# Designing a minibinder for a bacterial epimerase/dehydratase domain

The target is a bacterial NAD-dependent epimerase/dehydratase domain-containing protein. Its site combines a largely hydrophobic helix with neighboring strands, one of which offers its backbone for pairing. A 63-residue minibinder meets this surface with a helix, a loop and a strand. All structures and outcomes here are model predictions, untested by experiment.

Target sequence: MKILVTGAAGFLGGYLVEELLNHGHEVVGLDNYSKYGKVEKSYDHHPHYRLFQGDAKDVQLLKDLITDCDQVVAMAAVIGGITLFHEYAYDLLAENERIIASIFDAAIWAYKNKKLKKINVISSSMVFESADIYPTPEGEQLRCPPPKSTYGFQKLACEYFAKEDWEQYGLPYTMIWYCR

Starting binder sequence: GIKLVLVTIRMIDRDGNETIVEQYEDIDVDDDSEYMPVLAKIIKPLMSMDVVKVYIEFEELDN

Backbone model:
Amino acid sequence: MKILVTGAAGFLGGYLVEELLNHGHEVVGLDNYSKYGKVEKSYDHHPHYRLFQGDAKDVQLLKDLITDCDQVVAMAAVIGGITLFHEYAYDLLAENERIIASIFDAAIWAYKNKKLKKINVISSSMVFESADIYPTPEGEQLRCPPPKSTYGFQKLACEYFAKEDWEQYGLPYTMIWYCR
Amino acid sequence: GIKLVLVTIRMIDRDGNETIVEQYEDIDVDDDSEYMPVLAKIIKPLMSMDVVKVYIEFEELDN
């Protein structure tokens, strides 16, 4: 398959790109290099990998890159330590909401007009931070108070983007919850 | 890091069926060189059209 990976030069993004290439997929990467800068990777010259520098809020760029893709992995986000999310909570929230809305706009367009078949969305265990039932049941993030952190809240919002897009436009999605 | 866990990658399909995709014993999740290749295995269920949810779960092993 041909896969668009946003945030492809990020920490997890790089591992996913390598794994996709090792399974014989083509990968189109997008990154702005804001978190880690340019770091040379062993797969940078892989014949089935192309990495573009750009802004994940640029919907026209996203449409250009997604045109021939079968799936997207939406990894692009502004991530910081707990101090950064505390001090700049509004700016990080606003930026991350624009990023997720932009990739969904491009994905909806490609689903309707091109060949895109699915979007893959990265959530977080932080969506459960207000849950008080242990072990936490599947779906509890929708039944407990919203996350207190803007990081947890923005990840919960990503889940709503995927769910409502499916309900309104029929774009299939896979939601991933991981922890550290 | 000393915290060794069982890492389970679990998927749920459109019909609500749960399946274990991958399982790895004795993973130090604070060691990126050990954990990140394991986490990258999520691409297997992501490439399926029938998968709607993927969970990565930790279980501490009793010593």
């Amino acid at each position: 398959m041909k896969i668009l990976v946003t945030g492809a030069a990020g920490f997890l993004g790089g591992y996913l790109v390598e794994e996709l290439l090792n399974h014989g997929h083509e990968v189109v990467g997008l990154d702005n290099y804001s978190k880690y800068g340019k770091v040379e990777k062993s797969y940078d010259h892989h014949p089935h990998y192309r990495l573009f520098q750009g802004d994940a809020k640029d919907v026209q760029l996203l449409k250009d890159l997604i045109t021939d893709c079968d799936q997207v992995v939406a990894m692009a986000a502004v991530i910081g330590g707990i101090t950064l999310f505390h001090e700049y909570a509004y700016d990080l929230l606003a930026e991350n909401e624009r990023i997720i809305a932009s990739i969904f706009d491009a994905a909806i367009w490609a689903y309707k007009n091109k060949k895109l078949k699915k979007i893959n969305v990265i959530s977080s265990s932080m969506v459960f931070e207000s849950a008080d039932i242990y072990p936490t049941p599947e779906g509890e993030q929708l039944r407990c108070p919203p996350p207190k952190s803007t990081y947890g809240f923005q990840k919960l919002a990503c889940e709503y983007f995927a769910k409502e897009d499916w309900e309104q436009y029929g774009l299939p999605y896979t939601m991933i919850w991981y922890c550290r | 890091g000393i915290k060794l866990v069982l890492v389970t990658i679990r998927m749920i399909d459109r019909d609500g069926n749960e399946t274990i995709v991958e399982q790895y014993e004795d993973i130090d999740v604070d060691d990126d060189s050990e954990y990140m290749p394991v986490l990258a295995k999520i691409i297997k269920p992501l490439m399926s059209m029938d998968v709607v949810k993927v969970y990565i779960e930790f279980e501490e092993l009793d010593n």

Each round makes substitutions in the best binder design so far and is judged against it.

## The binder's helix and its surroundings

Does Tyr35 to Phe, together with Asp62 to Pro, improve the fit to the target?

No, predicted binding is essentially unchanged, so the starting design stays. Tyr35 lies against the target's Arg180 and hydrogen-bonds to the backbone of its Cys179. Phe, lacking the hydroxyl, loses that bond and only grazes Arg180, which suggests the bond is dispensable. Position 62 makes no lasting contact either way.

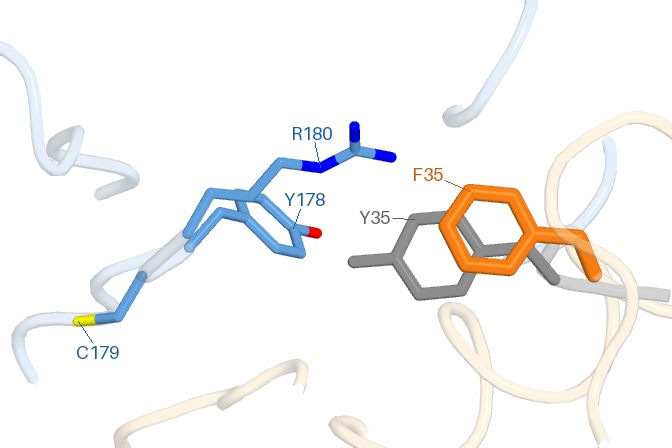
Tyr35 to Phe near the target's Tyr178, Cys179 and Arg180, with the old side chain gray, the new one orange and target residues blue. These views use one predicted model apiece and draw its polar contacts as dashes; some don't hold up in repeat predictions, and the text doesn't count them.

Is the Ser48 to Gln variant at least as good as the best design so far?

Yes, it matches it in the model, but does not replace it. This loop position hydrogen-bonds to the target's Lys118 through its backbone, which Gln does just as Ser does.

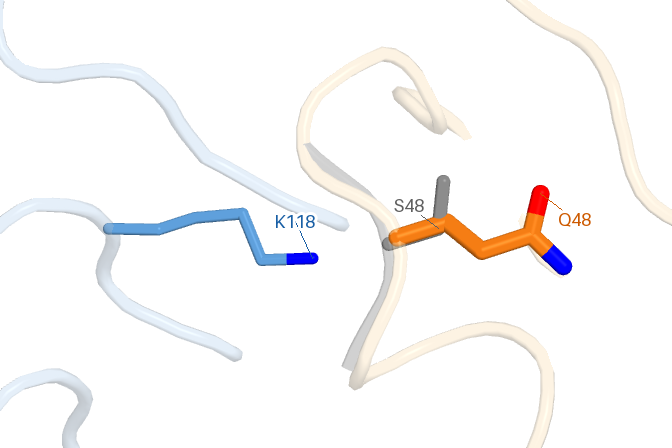
Ser48 to Gln beside the target's Lys118.

Do Pro37 to Glu and Leu46 to Ala improve or worsen binding?

Neither; the pair looks neutral in the prediction and is not kept. Glu37 rests on the target's Tyr15, as Pro does. At the helix's end, the smaller Ala46 gives up the target's Asn120 and Thr174 but retains Ile176 and the backbone bond to Lys118. New contacts from binder Ala40 and Ile42 may compensate.

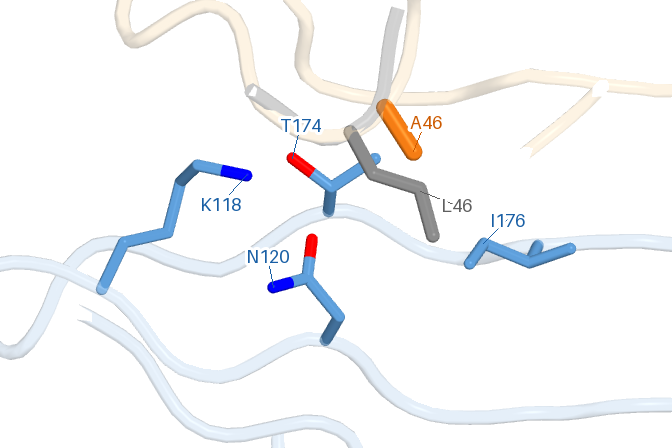
Leu46 to Ala among the target's Lys118, Asn120, Thr174 and Ile176.

With Ala40 to Asp and Val54 to Arg, is binding stronger or weaker?

Much weaker, by prediction, and the model cannot place the binder with confidence. Ala40 normally sits against the target's Tyr15 and Glu19, where Asp could be both crowded and repelled. Val54 pairs with the target's strand and touches its Ile176, a greasy setting for Arg. Either charge could be responsible.

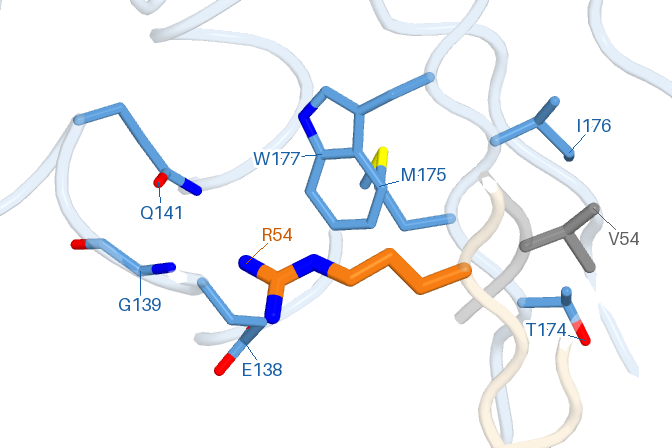
Val54 to Arg, with the variant laid onto the earlier design's pose, near the target's Glu138, Met175, Ile176 and Trp177.

Ile43 to Met would impair recognition of the target: true?

Not true; computed recognition holds steady, and the starting design remains. Met keeps Ile's contacts with the target's Leu16, Glu19 and Leu20, though not His23. Another sizable hydrophobic side chain apparently serves here.

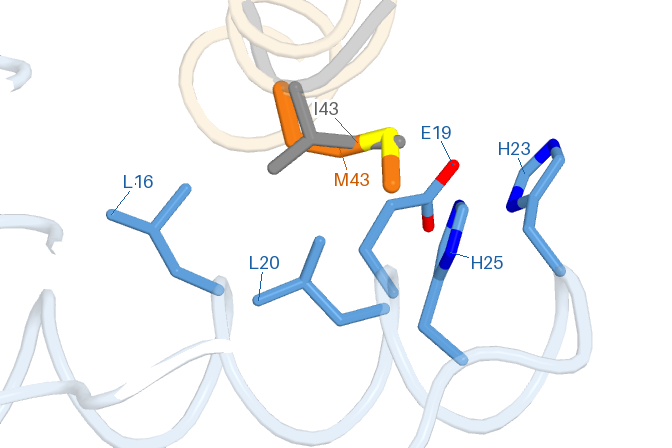
Ile43 to Met facing the target's Leu16, Glu19, Leu20 and His23.

## Along the helix and into the loop

Do Ser33 to Gly and Leu46 to Ile make the interface more complementary?

Yes, predicted binding improves, and both are carried forward. Position 33 has no stable contact before or after. Ile46 keeps Leu's packing against the target's Asn120, Thr174 and Ile176, and its backbone now bonds to Gln71 as well as Lys118. Binder Ile42 also reaches the target's Ile176, and the Leu39 backbone bonds to its Tyr178. The helix may be settling more snugly, but neither substitution can be credited alone.

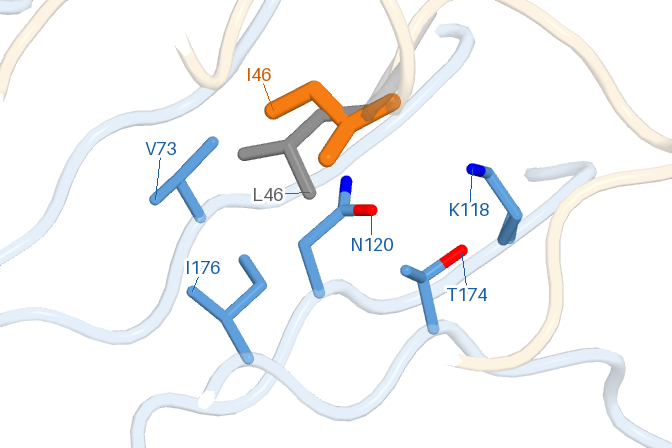
Leu46 to Ile among the target's Val73, Lys118, Asn120, Thr174 and Ile176.

The bar is the best design so far. Does Leu39 to Arg clear it?

No, it falls short in the model. Leu39 both packs against and bonds to the target's Tyr178, whereas Arg abandons it for Tyr15. Binder Asp32 and Met36 also lose the target's Phe11. A long, charged side chain probably unsettles this hydrophobic stretch.

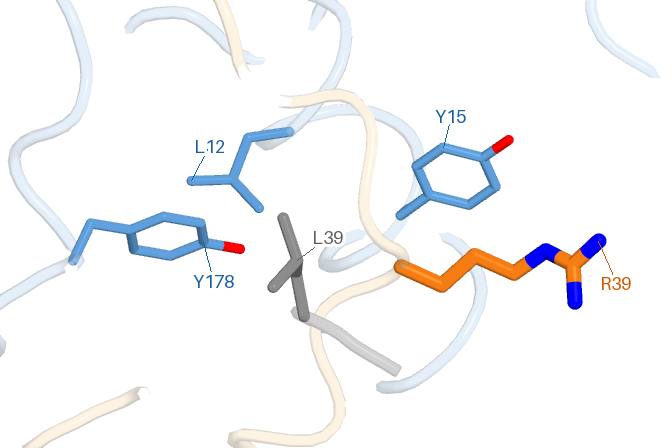
Leu39 to Arg near the target's Leu12, Tyr15 and Tyr178.

Is binding helped or hurt by Pro37 to Lys with Asp50 to Pro?

Hurt, and badly, according to the prediction. Lys37 still touches the target's Tyr15, and loop position 50 has no regular partner in either form. Yet binder Ile42 loses the target's Leu16 and Tyr178. Proline restricts the backbone, so Pro50 might distort the link between helix and strand, though this round cannot separate the substitutions.

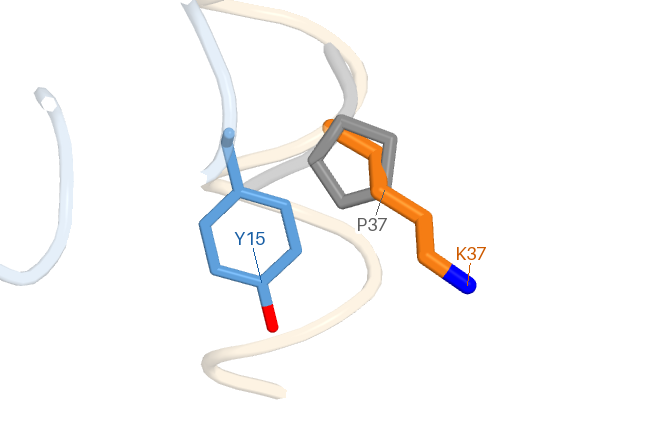
Pro37 to Lys beside the target's Tyr15.

## The pairing strand and the helix alongside

Stronger or weaker: which describes the Tyr55 to Gln variant?

Weaker, as modelled. Tyr55, on the binder's pairing strand, packs against the target's Trp177 and Glu138 and hydrogen-bonds to the latter. Gln loses all this and touches the target's Cys144 instead. The site seems to suit an aromatic ring with a polar tip.

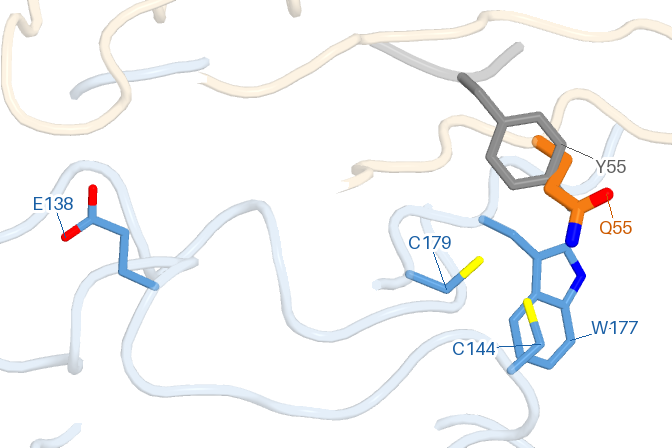
Tyr55 to Gln near the target's Glu138, Cys144, Trp177 and Cys179.

Is it true that Leu39 to Asn plus Met49 to Leu would impair recognition?

True, recognition is predicted to suffer. Asn39 hydrogen-bonds to the target's Tyr178 and Leu12 backbone, but no longer packs on the Tyr178 ring. Leu49 keeps the target's Lys117 and Lys118 while losing Pro172. As with Arg39, polar character may be a poor trade for hydrophobic packing, although Leu49 could share the blame.

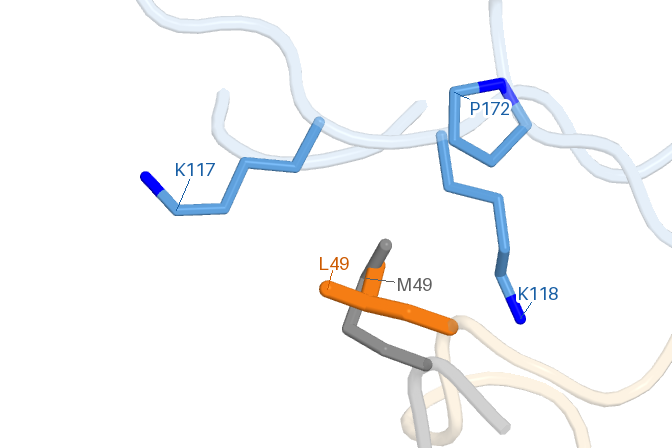
Met49 to Leu beside the target's Lys117, Lys118 and Pro172.

Does Ile46 to Leu, combined with Tyr55 to His, improve the fit?

No, computed binding worsens. Returning to Leu46 drops the backbone bond to the target's Gln71. His55 retains the hydrogen bond to the target's Glu138 and the contact with Trp177, but its smaller ring stops packing against Glu138. Either loss could matter.

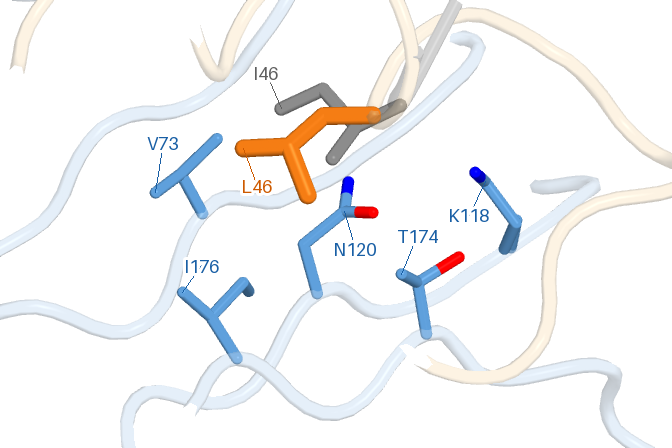
Ile46 to Leu among the target's Val73, Lys118, Asn120, Thr174 and Ile176.

Does Pro37 to Lys on its own measure up to the best design so far?

Yes, it draws level in the prediction, without being adopted. Lys rests on the target's Tyr15 just as Pro does. The earlier large loss therefore probably comes from Asp50 to Pro, alone or in combination.

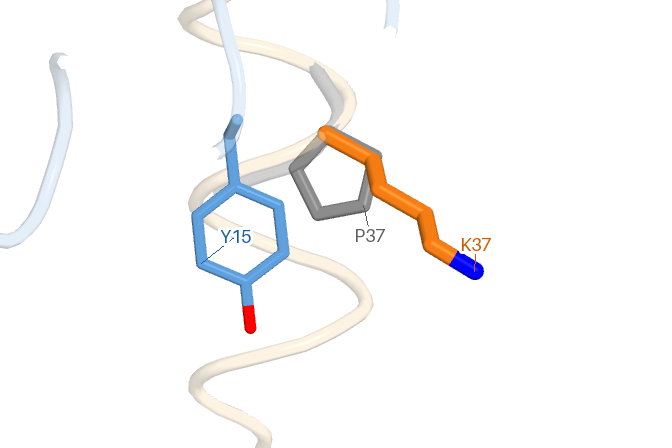
Pro37 to Lys against the target's Tyr15.

Does Ile56 to Val improve or worsen binding?

It improves predicted binding and is carried forward. Both residues pair with the backbone of the target's Trp177 and Cys179 and pack against Tyr178, so the contacts do not explain the gain. Val, also well suited to strands but slightly smaller, may simply fit more easily.

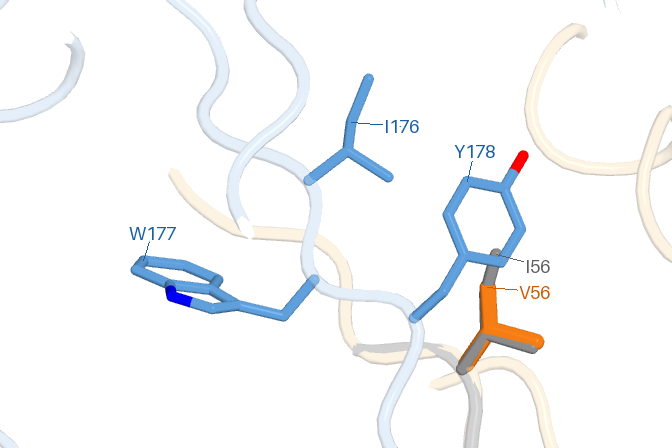
Ile56 to Val beside the target's Ile176, Trp177 and Tyr178.

## Across from the target's helix

Does Ala40 to Ser leave binding stronger or weaker?

Far weaker, the model predicts. Ala40 nestles against the target's Tyr15 and Leu16, while Ser, in a shifted pose, only brushes Glu19 and His23. Binder Met36 loses the target's Leu12, and Pro37 loses Tyr15. A hydroxyl is probably unwelcome in this close, nonpolar spot.

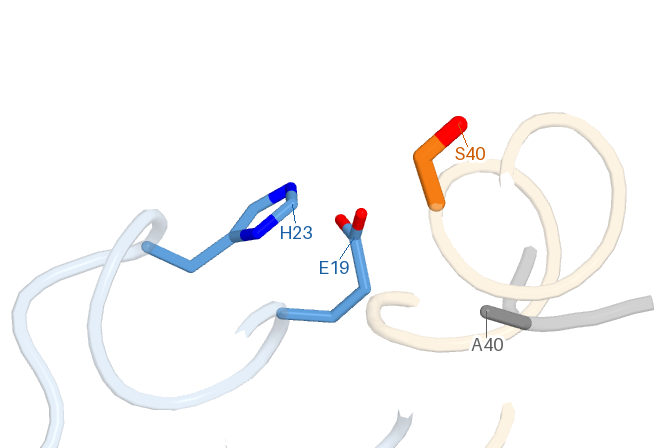
Ala40 to Ser, with the old binder laid onto the new pose, near the target's Glu19 and His23.

Ala40 to Ser together with Lys44 to Arg would impair recognition: true or not?

True, predicted recognition is impaired, though less than with Ser40 alone. Here Ser keeps the target's Tyr15 but again loses Leu16. Lys44 only skims the target's His23 and Arg has no lasting contact, leaving the milder penalty unexplained. Ala40 stays.

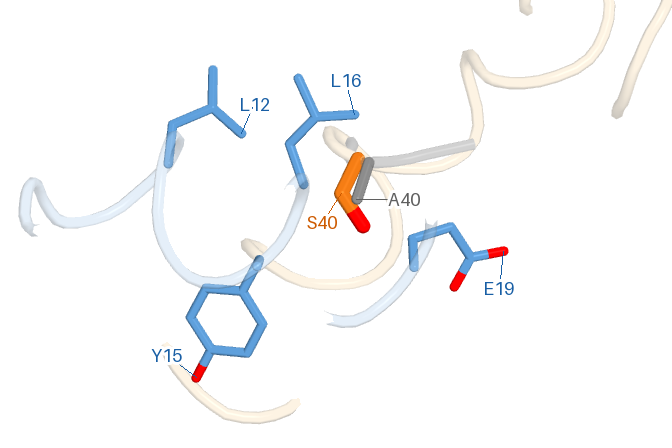
Ala40 to Ser near the target's Leu12, Tyr15, Leu16 and Glu19.

Do Pro37 to Ala and Ser48 to Gln improve complementarity?

No, modelled binding worsens. Ala37 still meets the target's Tyr15, and Gln48 keeps the backbone bond to its Lys118. However, binder Leu39 loses its bond to the target's Tyr178, and Ile42 loses contact with that ring. Gln48 looks neutral in the starting design, which hints at Ala37 or the combination, but the cause is uncertain.

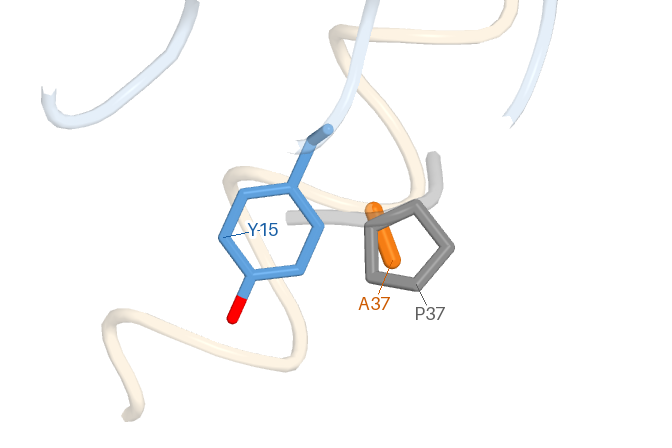
Pro37 to Ala beside the target's Tyr15.

Can a variant with Met47 to Glu and Val56 to Lys equal the best design so far?

No, it falls far short in the prediction, with no reliable binding position. Met47 fills a pocket lined by the target's Met1, Ile3, Leu20 and His25, and Val56 lies against its Tyr178. Both substitutions put charge where hydrophobic packing was, a likely cost whose shares cannot be separated.

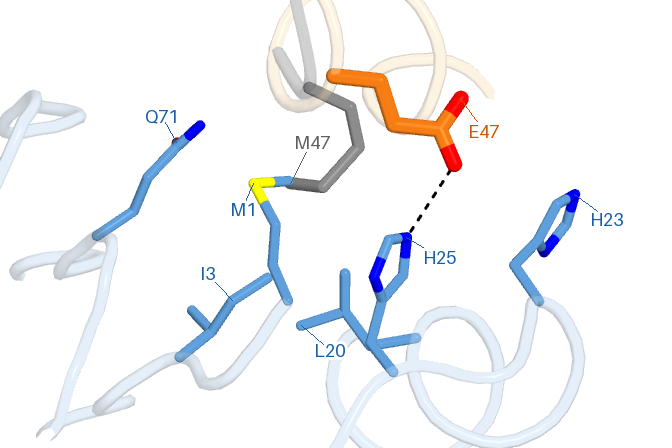
Met47 to Glu near the target's Met1, Ile3, Leu20, His23, His25 and Gln71.

Do Ile12 to Ala and Ile43 to Thr help or harm binding?

They harm predicted binding greatly. Smaller, polar Thr43 keeps the target's Glu19 but loses Leu20 and His23, whereas the tolerated Met keeps Leu20. Binder Ile12 hardly reaches the target's Glu138, and Ala makes no stable contact, though shrinking this strand residue could loosen the binder's own fold. Both may contribute.

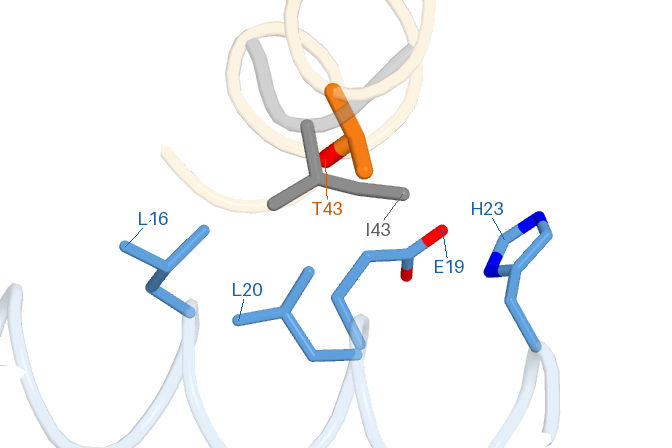
Ile43 to Thr facing the target's Leu16, Glu19, Leu20 and His23.

## What this target wants

The best design overall carries Ser33 to Gly, Leu46 to Ile and Ile56 to Val. It is predicted to bind far better than the starting design, with a confidently modelled interface.

Final binder sequence: GIKLVLVTIRMIDRDGNETIVEQYEDIDVDDDGEYMPVLAKIIKPIMSMDVVKVYVEFEELDN

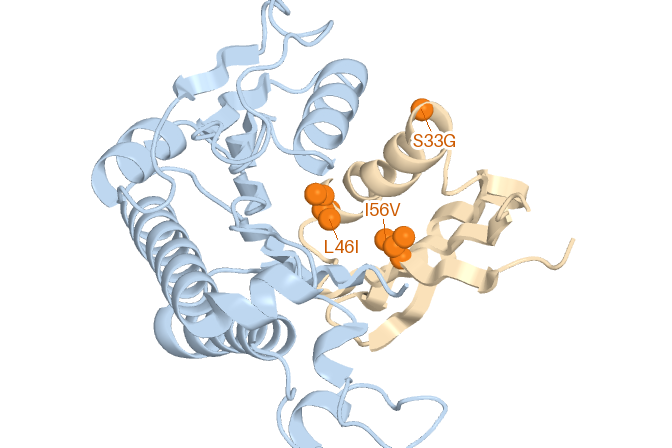
The final complex, with the target pale blue, the binder pale orange and side chains that differ from the start as orange spheres.

The predictions favor a hydrophobic helix face on the binder: Met36 and Leu39 toward the target's Phe11 and Tyr178 respectively, a small nonpolar Ala40 against Tyr15 and Leu16, Ile or Met at 43 against Leu20, and Met47 in the pocket by Ile3. Ile46 is favored in the company of Gly33.

They also favor a strand that pairs with the target's backbone from Met175 to Cys179, with compact valines at binder positions 54 and 56 and Tyr55 reaching the target's Glu138 and Trp177. Binder Lys41 and Lys53 form salt bridges with the target's Glu19 and Glu138, though neither is varied.

Binder positions 37 and 48 accept some changes, but not every combination. The predictions argue against polar residues at 39 and 40 and against Gln at 55. Less certainly, since these come only in paired substitutions, they disfavor Thr at 43, proline at 50 and charge at 47, 54 or 56.